# Designing a minibinder for a DksA/TraR zinc finger protein

A surface that mixes charged and nonpolar side chains poses a double problem. A binder gains by covering nonpolar groups, but must repay each charge it removes from water with a hydrogen bond or salt bridge. Our target, a zinc finger DksA/TraR C4-type domain-containing protein from Acidimicrobiia, presents such a mixture across helices and loops.

Target sequence: MSALTVAKHRSNLEKLRAETEEGITALEVSYDELDPEEVASDVGAGEDEGGSEGDLTRFERDRIRARIGEERAFLELIDAAMERTKTKKWKNCTRCGEPIGDARLEALPATDLCVTCKANRGAW

The starting design is a helical minibinder of 81 residues: SLLRELQDKFRRYIANVGGPGTAALLHSAAEKAFEISHEVGLKEAEDSFKEPLVSAPEKKKEIIAKQFKETIAELKKIESQ

Structure prediction before any mutation:
């Protein structure tokens, strides 16, 4: 197995970014399809005989918004990793400076910490 | 425990299977698996002087690593369907 090159690593990050963006777009479509003002027709202030379908729709929309937020935060991590590839230290832990490891970078392209620093969770 | 945290992330992923937007979940699950591998290895190193049964901790580490590999492989199959 050959060593991880910066070109391969950037390619991995670009692929991960594209997959993340596609996921966000699809989540946004799902969110818009659940718009209670345009989709729910009979859930005004009152309740129908079948229960509160408007409440379930609002709950599902809120859940999707939270997932979009998580995926957007992940995009920021990916972009930060892309910026690190512009330096000679892109394979090094930003906390301790030790190598992150090729296998770890291949599995976790967006990581900026070696496993030791990550396991310590920002230990002081 | 770290294994329970991985199982919780895996459960969240399965609850969303068939839906989009799972890249962060998979990345987080893989990261937790690396933490589990690190934790088990450090514990085994610390226990190496106590008895000739050091191989038993190695089998536990192997079992956990195998469970993780199977979990990630299953997640990738579901996502690629």
């Amino acid at each position: 197995m050959s060593a991880l090159t910066v070109a391969k690593h950037r390619s991995n990050l670009e692929k991960l970014r594209a997959e993340t963006e596609e996921g966000i777009t699809a989540l946004e479509v799902s969110y818009d399809e659940l718009d209670p003002e345009e989709v729910a027709s009979d859930v005004g202030a009152g309740e129908d005989e079948g229960g509160s379908e408007g409440d379930l729709t609002r709950f599902e929309r809120d859940r999707i918004r939270a997932r979009i937020g998580e995926e957007r935060a992940f995009l920021e991590l990916i972009d930060a990793a892309m910026e690190r590839t512009k330096t000679k230290k892109w394979k090094n832990c930003t906390r301790c400076g030790e190598p992150i490891g090729d296998a770890r970078l291949e599995a976790l392209p967006a990581t900026d910490l070696c496993v030791t620093c990550k396991a310590n969770r920002g230990a002081w | 425990s770290l294994l329970r945290e991985l199982q919780d992330k895996f459960r969240r992923y399965i609850a969303n299977v068939g839906g989009p937007g799972t890249a962060a979940l998979l990345h987080s699950a893989a990261e937790k698996a690396f933490e589990i591998s690190h934790e088990v290895g450090l514990k085994e190193a610390e226990d190496s002087f106590k008895e000739p049964l050091v191989s038993a901790p190695e089998k536990k580490k192997e079992i956990i690593a195998k469970q993780f590999k199977e979990t990630i492989a299953e997640l990738k199959k579901i996502e690629s369907q």

Nothing here is measured experimentally; structures and binding effects alike are computational predictions. Each variant is built from and compared with the current lead, the best design so far. Changes are always in the binder, and target residues are labelled as such.

## 1. Positions 20 and 24

According to the prediction, the variant with P to R at position 20 and A to I at position 24 binds worse than the starting design. A loop loses its rigid proline and helix 2 gains bulk. Neither design can be placed reliably on the target, so contacts offer no explanation.

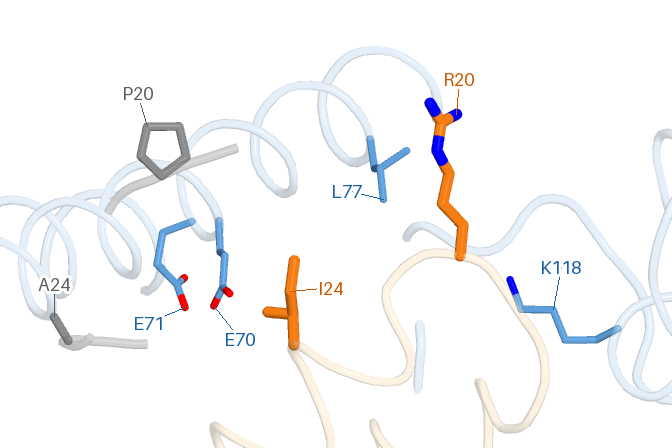
P to R at position 20 and A to I at position 24 near target E70 and E71, with old side chains overlaid in gray, new ones in orange and target residues in blue. These views use one predicted model apiece and draw its polar contacts as dashes; the text goes by what most predictions agree on, which may be fewer bonds.

## 2. Position 27

With H to R at position 27, predicted recognition of the target is poorer than in the current lead. A compact ring in helix 2 becomes a long, flexible cation, and the binding geometry stays uncertain.

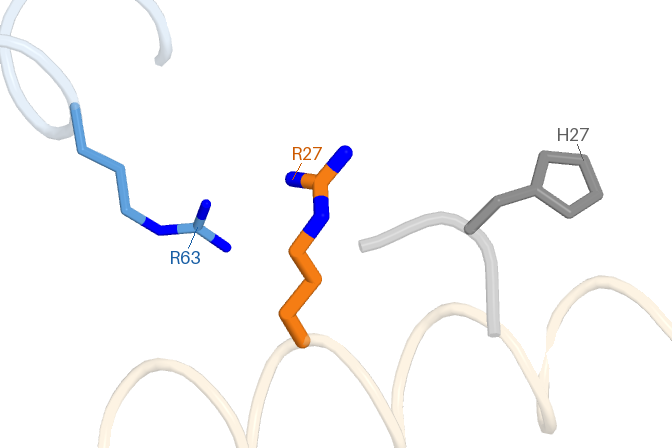
H to R at position 27, overlaid near target R63.

## 3. Positions 2, 5, 12 and 30

This variant combines L to Q at position 2, E to N at position 5, R to Q at position 12 and A to V at position 30. The prediction places it below the current lead. Neutral amides in helix 1 and a branched side chain in helix 2 yield no dependable complex to interpret.

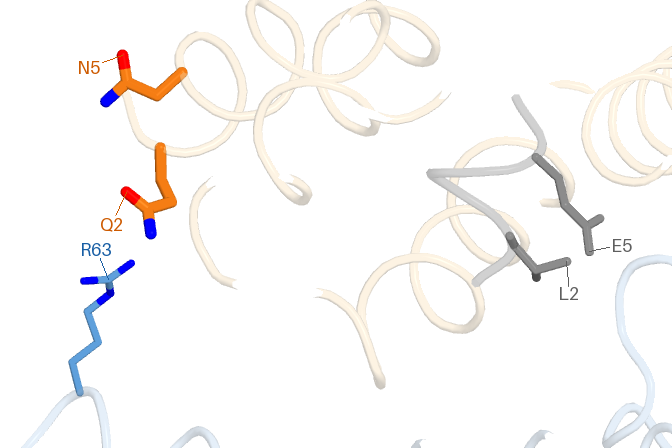
E to N at position 5 and L to Q at position 2, overlaid near target R63.

## 4. Positions 24 and 38

Following A to F at position 24 and H to W at position 38, the binder is predicted to bind more weakly. Large aromatics can cover nonpolar patches, but these additions to helix 2 produce no well-defined fit.

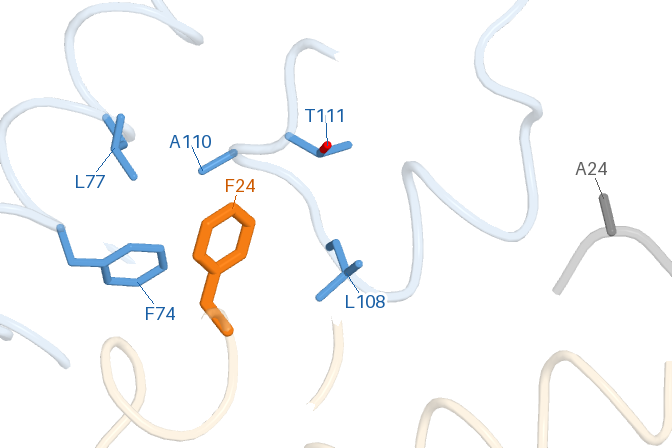
A to F at position 24, overlaid near target F74, L77 and L108.

## 5. Positions 5 and 25

For the binder carrying E to K at position 5 and L to F at position 25, computed association is disfavored relative to the current lead. A charge reverses in helix 1 and a hydrophobic side chain grows in helix 2, with the interface still unresolved.

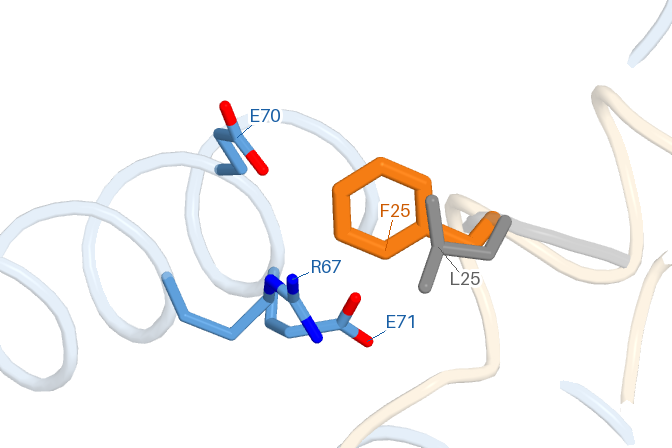
L to F at position 25, with target R67, E70 and E71.

## 6. Positions 24, 31, 32 and 35

Helix 2 receives A to W at position 24, E to R at position 31, K to R at position 32 and E to Q at position 35. The variant is predicted to bind worse than the current lead. The helix becomes bulkier and more positive, but without trustworthy contacts we cannot assign a cause.

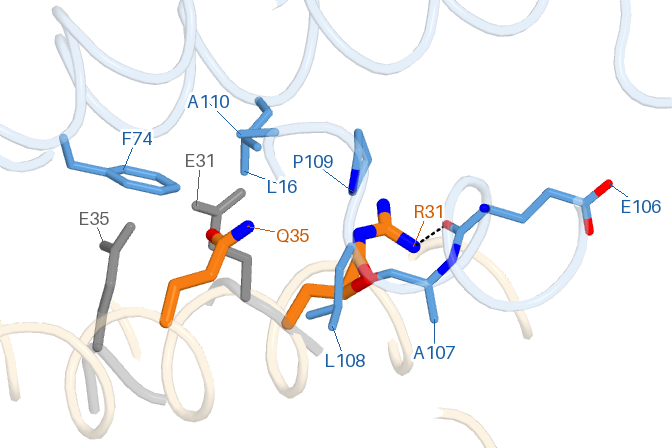
E to R at position 31 and E to Q at position 35, overlaid near target F74, E106 and L108.

## 7. Positions 5, 31, 34 and 35

With E to K at position 5, E to N at position 31, F to S at position 34 and E to I at position 35, modelled recognition is poorer. Helices 1 and 2 lose negative charge, and helix 2 loses an aromatic ring. Placement remains uncertain, and the starting design is still the current lead.

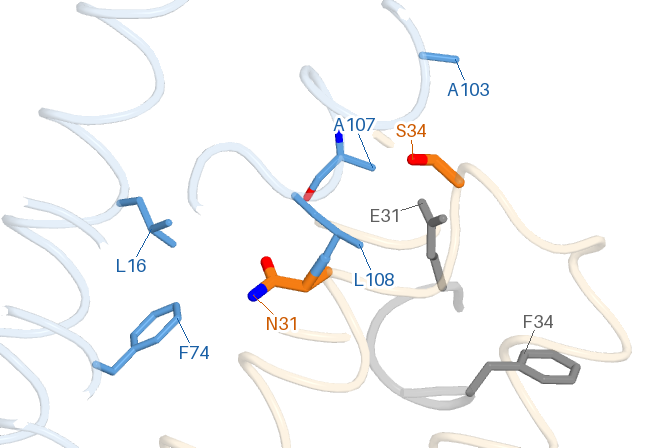
E to N at position 31 and F to S at position 34, overlaid near target F74, A107 and L108.

## 8. Positions 12, 23, 29 and 39

The changes are R to Y at position 12, A to S at position 23, A to S at position 29 and E to K at position 39. The calculation places this variant above the current lead, and all four are carried forward.

We now have an interface to read. In helix 2, binder S23 hydrogen-bonds to target T20, rests against target T20 and F74, and makes a backbone hydrogen bond to target E71. Serine plausibly suits this spot by offering a hydroxyl with little bulk. Further along, binder K39 lies against target A119 and hydrogen-bonds to its backbone.

Binder Y12, in helix 1, only grazes target R67 and E70, while binder S29 makes no lasting contact. No single change can claim the gain.

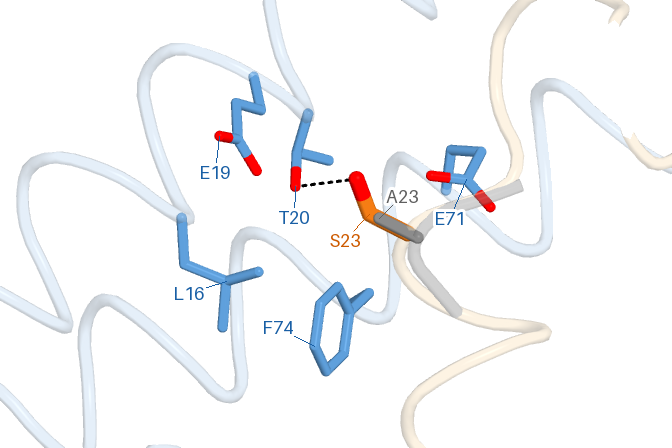
A to S at position 23, with target T20, E71 and F74.

## 9. Positions 20, 34, 43 and 65

Following P to S at position 20, F to L at position 34, K to P at position 43 and A to K at position 65, predicted binding is far weaker, and the binder loses its defined placement.

In the current lead, P20 meets target A26 and L27, and binder F34 covers target R104, A107 and L108. Smaller side chains may give up that packing. Binder positions 43 and 65 have no stable target partners, although a new loop proline could also distort the fold.

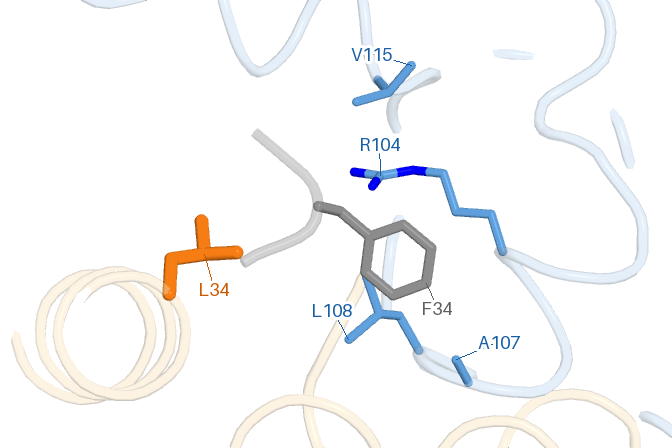
F to L at position 34, overlaid on the earlier complex near target R104, A107 and L108.

## 10. Positions 14 and 45

For the binder carrying I to E at position 14 and A to T at position 45, predicted association is strongly favored. This variant becomes the current lead.

Neither position, in helix 1 and a loop respectively, keeps contact with the target before or after. Elsewhere, binder E46 gains a salt bridge with target R104, and binder F49 settles against target A107. Binder N16 loses a hydrogen bond to target R67, and binder E74 leaves target A107. The benefit may be indirect, perhaps through a shift in how the helices sit.

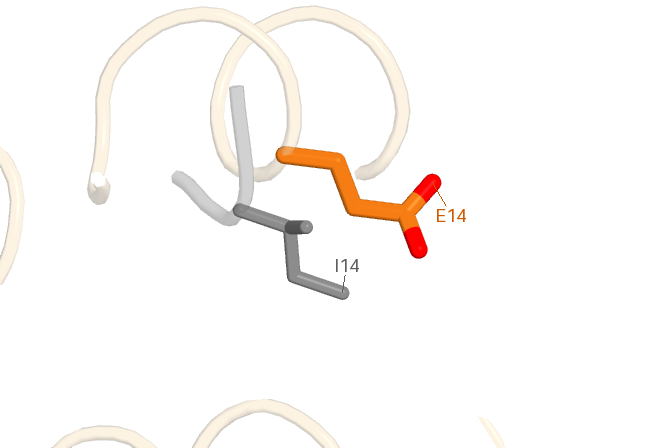
I to E at position 14, with no target residue close enough to draw.

## 11. Positions 20, 35, 46 and 50

Here we have P to G at position 20, E to H at position 35, E to A at position 46 and K to D at position 50. According to the prediction, the variant binds far worse than the current lead.

Binder A46 cannot keep the salt bridge to target R104, and binder D50 loses a faint contact with target E106. The flexible glycine gives up proline's packing against target A26 and only brushes target L27. Binder H35 trades target K118 for W124, while binder K39 loses its hydrogen bond. Binder L2, E5 and K32 also reach target W124, apparently without making up for these losses.

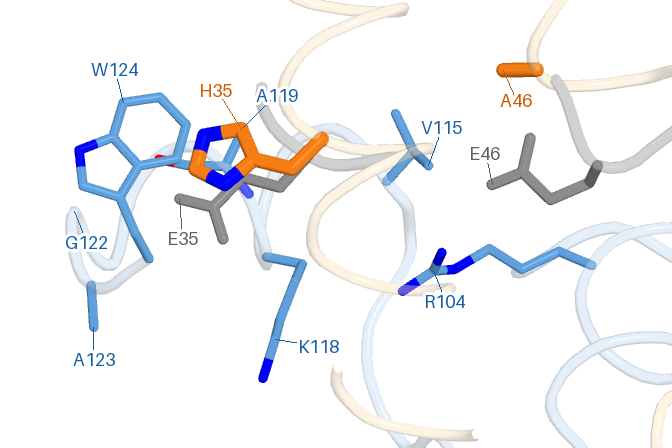
E to H at position 35 and E to A at position 46, with target R104, K118 and W124.

## 12. Positions 24 and 54

With A to I at position 24 and V to N at position 54, predicted recognition is far poorer, and no reliable complex emerges.

Binder A24 nestles against target E71 and F74, with a backbone hydrogen bond to that glutamate. A branched isoleucine may prevent such a close approach. Binder V54 only skims the target, but making it polar could contribute too.

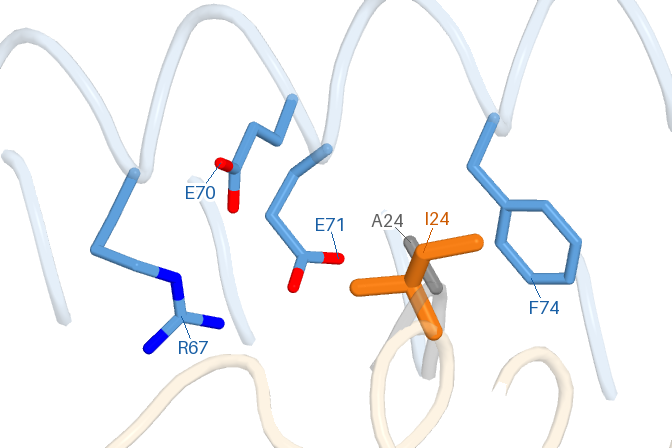
A to I at position 24, with target E71 and F74.

## 13. Positions 12, 15, 35 and 46

This variant has Y to N at position 12, A to W at position 15, E to L at position 35 and E to M at position 46. The prediction places it far below the current lead, with its position on the target uncertain.

The old contacts suggest several costs. Binder Y12 hydrogen-bonds to target E70, binder E35 lies against target K118 and A119, and binder E46 pairs with target R104. Nonpolar replacements for the glutamates cannot complement those positive charges, and tryptophan may crowd target R63.

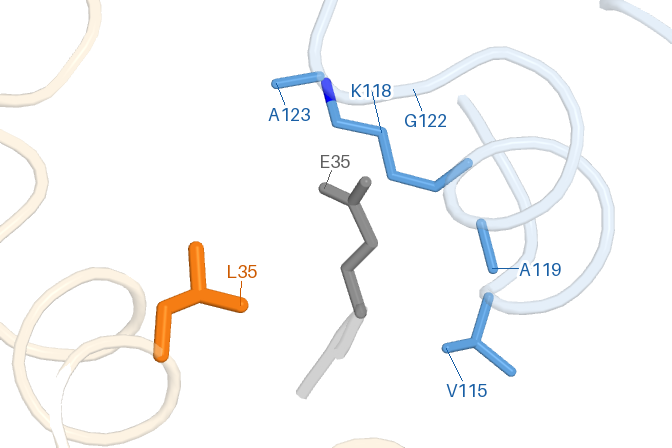
E to L at position 35, overlaid on the earlier complex near target K118 and A119.

## 14. Position 21

Following G to H at position 21, the binder is expected to bind far more weakly, and it no longer has a clear placement.

This loop glycine makes a backbone hydrogen bond to target R67. Glycine permits tight approaches and backbone angles that other residues resist, so histidine probably clashes or reshapes the loop. Here the loss belongs to a single change.

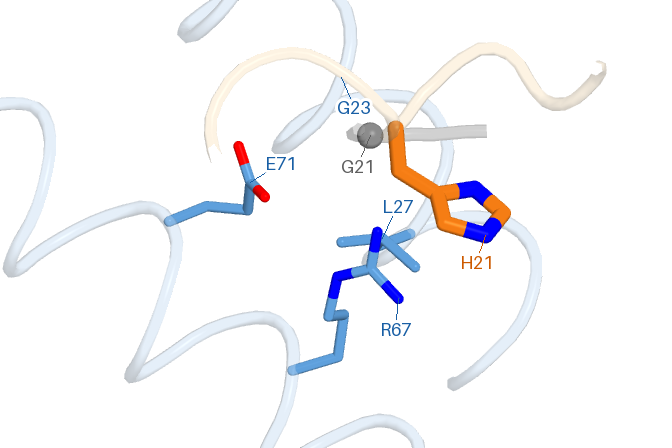
G to H at position 21, with target G23, L27, R67 and E71.

## 15. Positions 27 and 30

For the binder carrying H to Y at position 27 and A to L at position 30, computed association is disfavored relative to the current lead.

Binder Y27 keeps histidine's contacts with target F74, L108 and A110, reaches target L16, and adds hydrogen bonds to the target backbone. Binder L30 presses against target L108. However, binder E31 loses its salt bridge to target R104 and hydrogen bond to target T111, and binder K39 loses its bond to target A119. The added bulk may buy local contacts at the expense of more valuable polar ones.

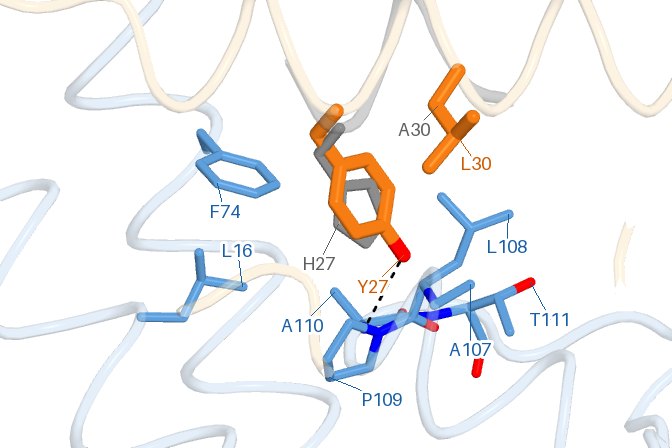
H to Y at position 27 and A to L at position 30, with target L16, F74, L108 and A110.

## 16. Position 35

According to the prediction, the variant with E to D at position 35 binds worse than the current lead.

Aspartate keeps the charge but is one carbon shorter. It stays against target K118 and gains a salt bridge with target R104, yet loses target A119. Reach therefore seems to matter here, and an extra salt bridge guarantees nothing.

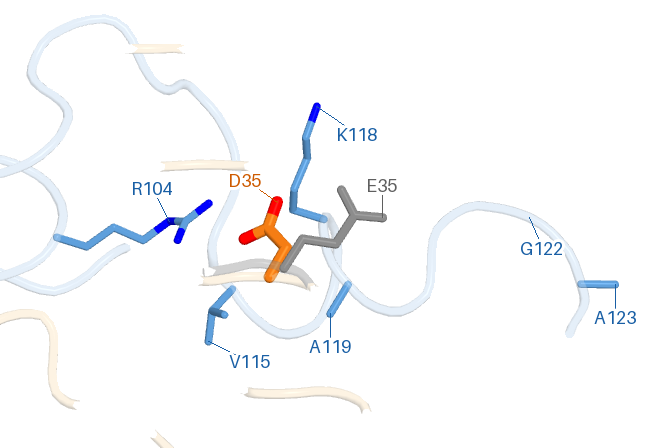
E to D at position 35, with target R104, K118 and A119.

## 17. Position 50

With K to Y at position 50, predicted recognition improves, and the variant becomes the current lead.

The lysine in helix 3 hardly reaches target E106. Tyrosine lies across target A103, R104, A107 and L108 and hydrogen-bonds to that arginine. A ring with a polar tip appears well matched to this mixed patch. Nearby, binder F34 exchanges target L108 for V115, and binder V54 meets target E106. Binder E46 loses its salt bridge to target R104, so that pairing seems replaceable.

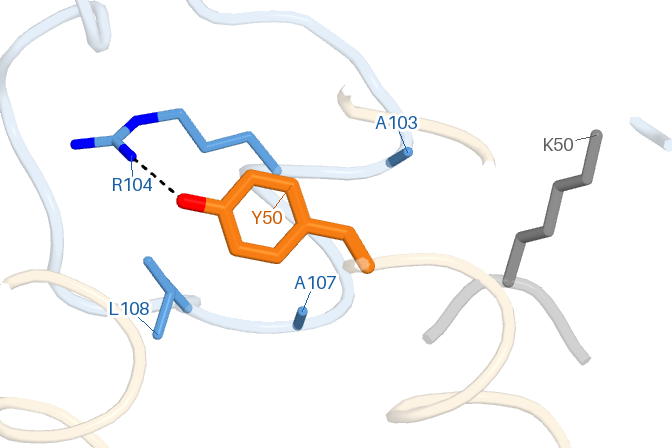
K to Y at position 50, overlaid near target A103, R104, A107 and L108.

## 18. Positions 23, 31, 39 and 51

The changes are S to T at position 23, E to D at position 31, K to R at position 39 and E to R at position 51. The calculation places the variant about level with the current lead, which stays.

Binder T23, D31 and R39 lose hydrogen bonds to target T20, T111 and A119, respectively. In exchange, binder D31 adds a salt bridge to target K118 while retaining target R104, and binder R51 pairs with target E106. Gains and losses may cancel.

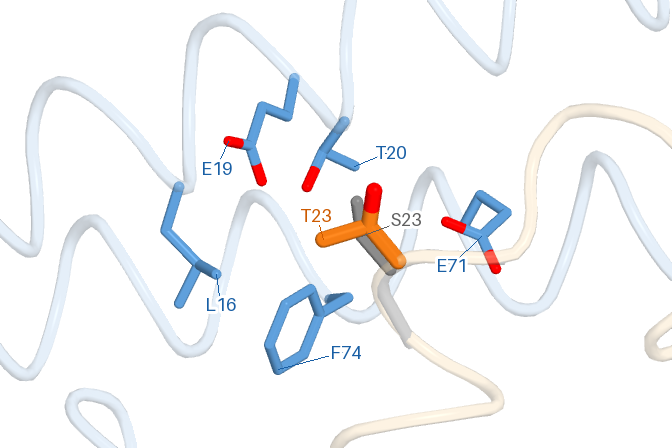
S to T at position 23, with target L16, T20, E71 and F74.

## 19. Positions 58 and 67

Following E to K at position 58 and Q to F at position 67, predicted binding is about as strong as before, and neither change is kept. Both positions lie in helix 4 and have no persistent target contact in either design, which probably explains the indifference.

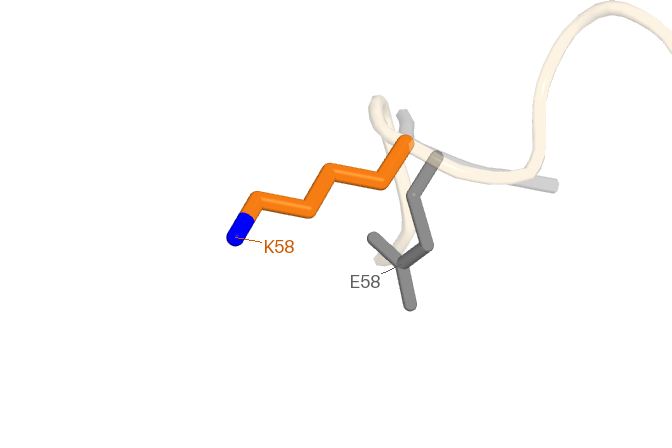
E to K at position 58, with no target residue close enough to draw.

## The resulting design and what the target wants

The best design is variant 17, predicted to bind far better than the start. It carries Y12, S23, S29 and K39 from variant 8, E14 and T45 from variant 10, and its own Y50.

Final sequence: SLLRELQDKFRYYEANVGGPGTSALLHSSAEKAFEISHKVGLKETEDSFYEPLVSAPEKKKEIIAKQFKETIAELKKIESQ

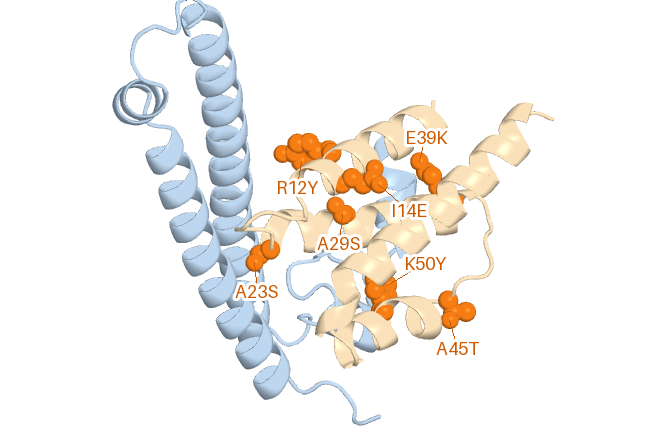
The final complex, with the target in pale blue, the binder in pale orange and side chains that differ from the start as orange spheres.

The predictions favor a compact entry into helix 2. Binder P20, G21, S23 and A24 fit closely against the target's helices, and this stretch offers backbone hydrogen bonds to target R67 and E71. Beside it, the polar tips of binder Y12 and N16 bond to target E70 and R63.

Along helix 2, the favored design sets histidine at position 27 against target F74, L108 and A110, and an acid at position 31 against target R104. Binder F34 and H38 lay rings against target V115, while the long side chains of binder E35 and K39 reach target A119. On helix 3, tyrosine is favored at position 50, supported by nonpolar L53 and V54 against target A107. Binder E14 and T45 are worth keeping as a pair, although their role appears indirect.

The clearest things to avoid, by these predictions, are replacing glycine with a bulky residue at binder position 21 and shortening the glutamate at position 35. Enlarging position 24, removing the proline at position 20, and enlarging positions 27 and 30 together also look unfavorable, though that evidence comes only from combined changes.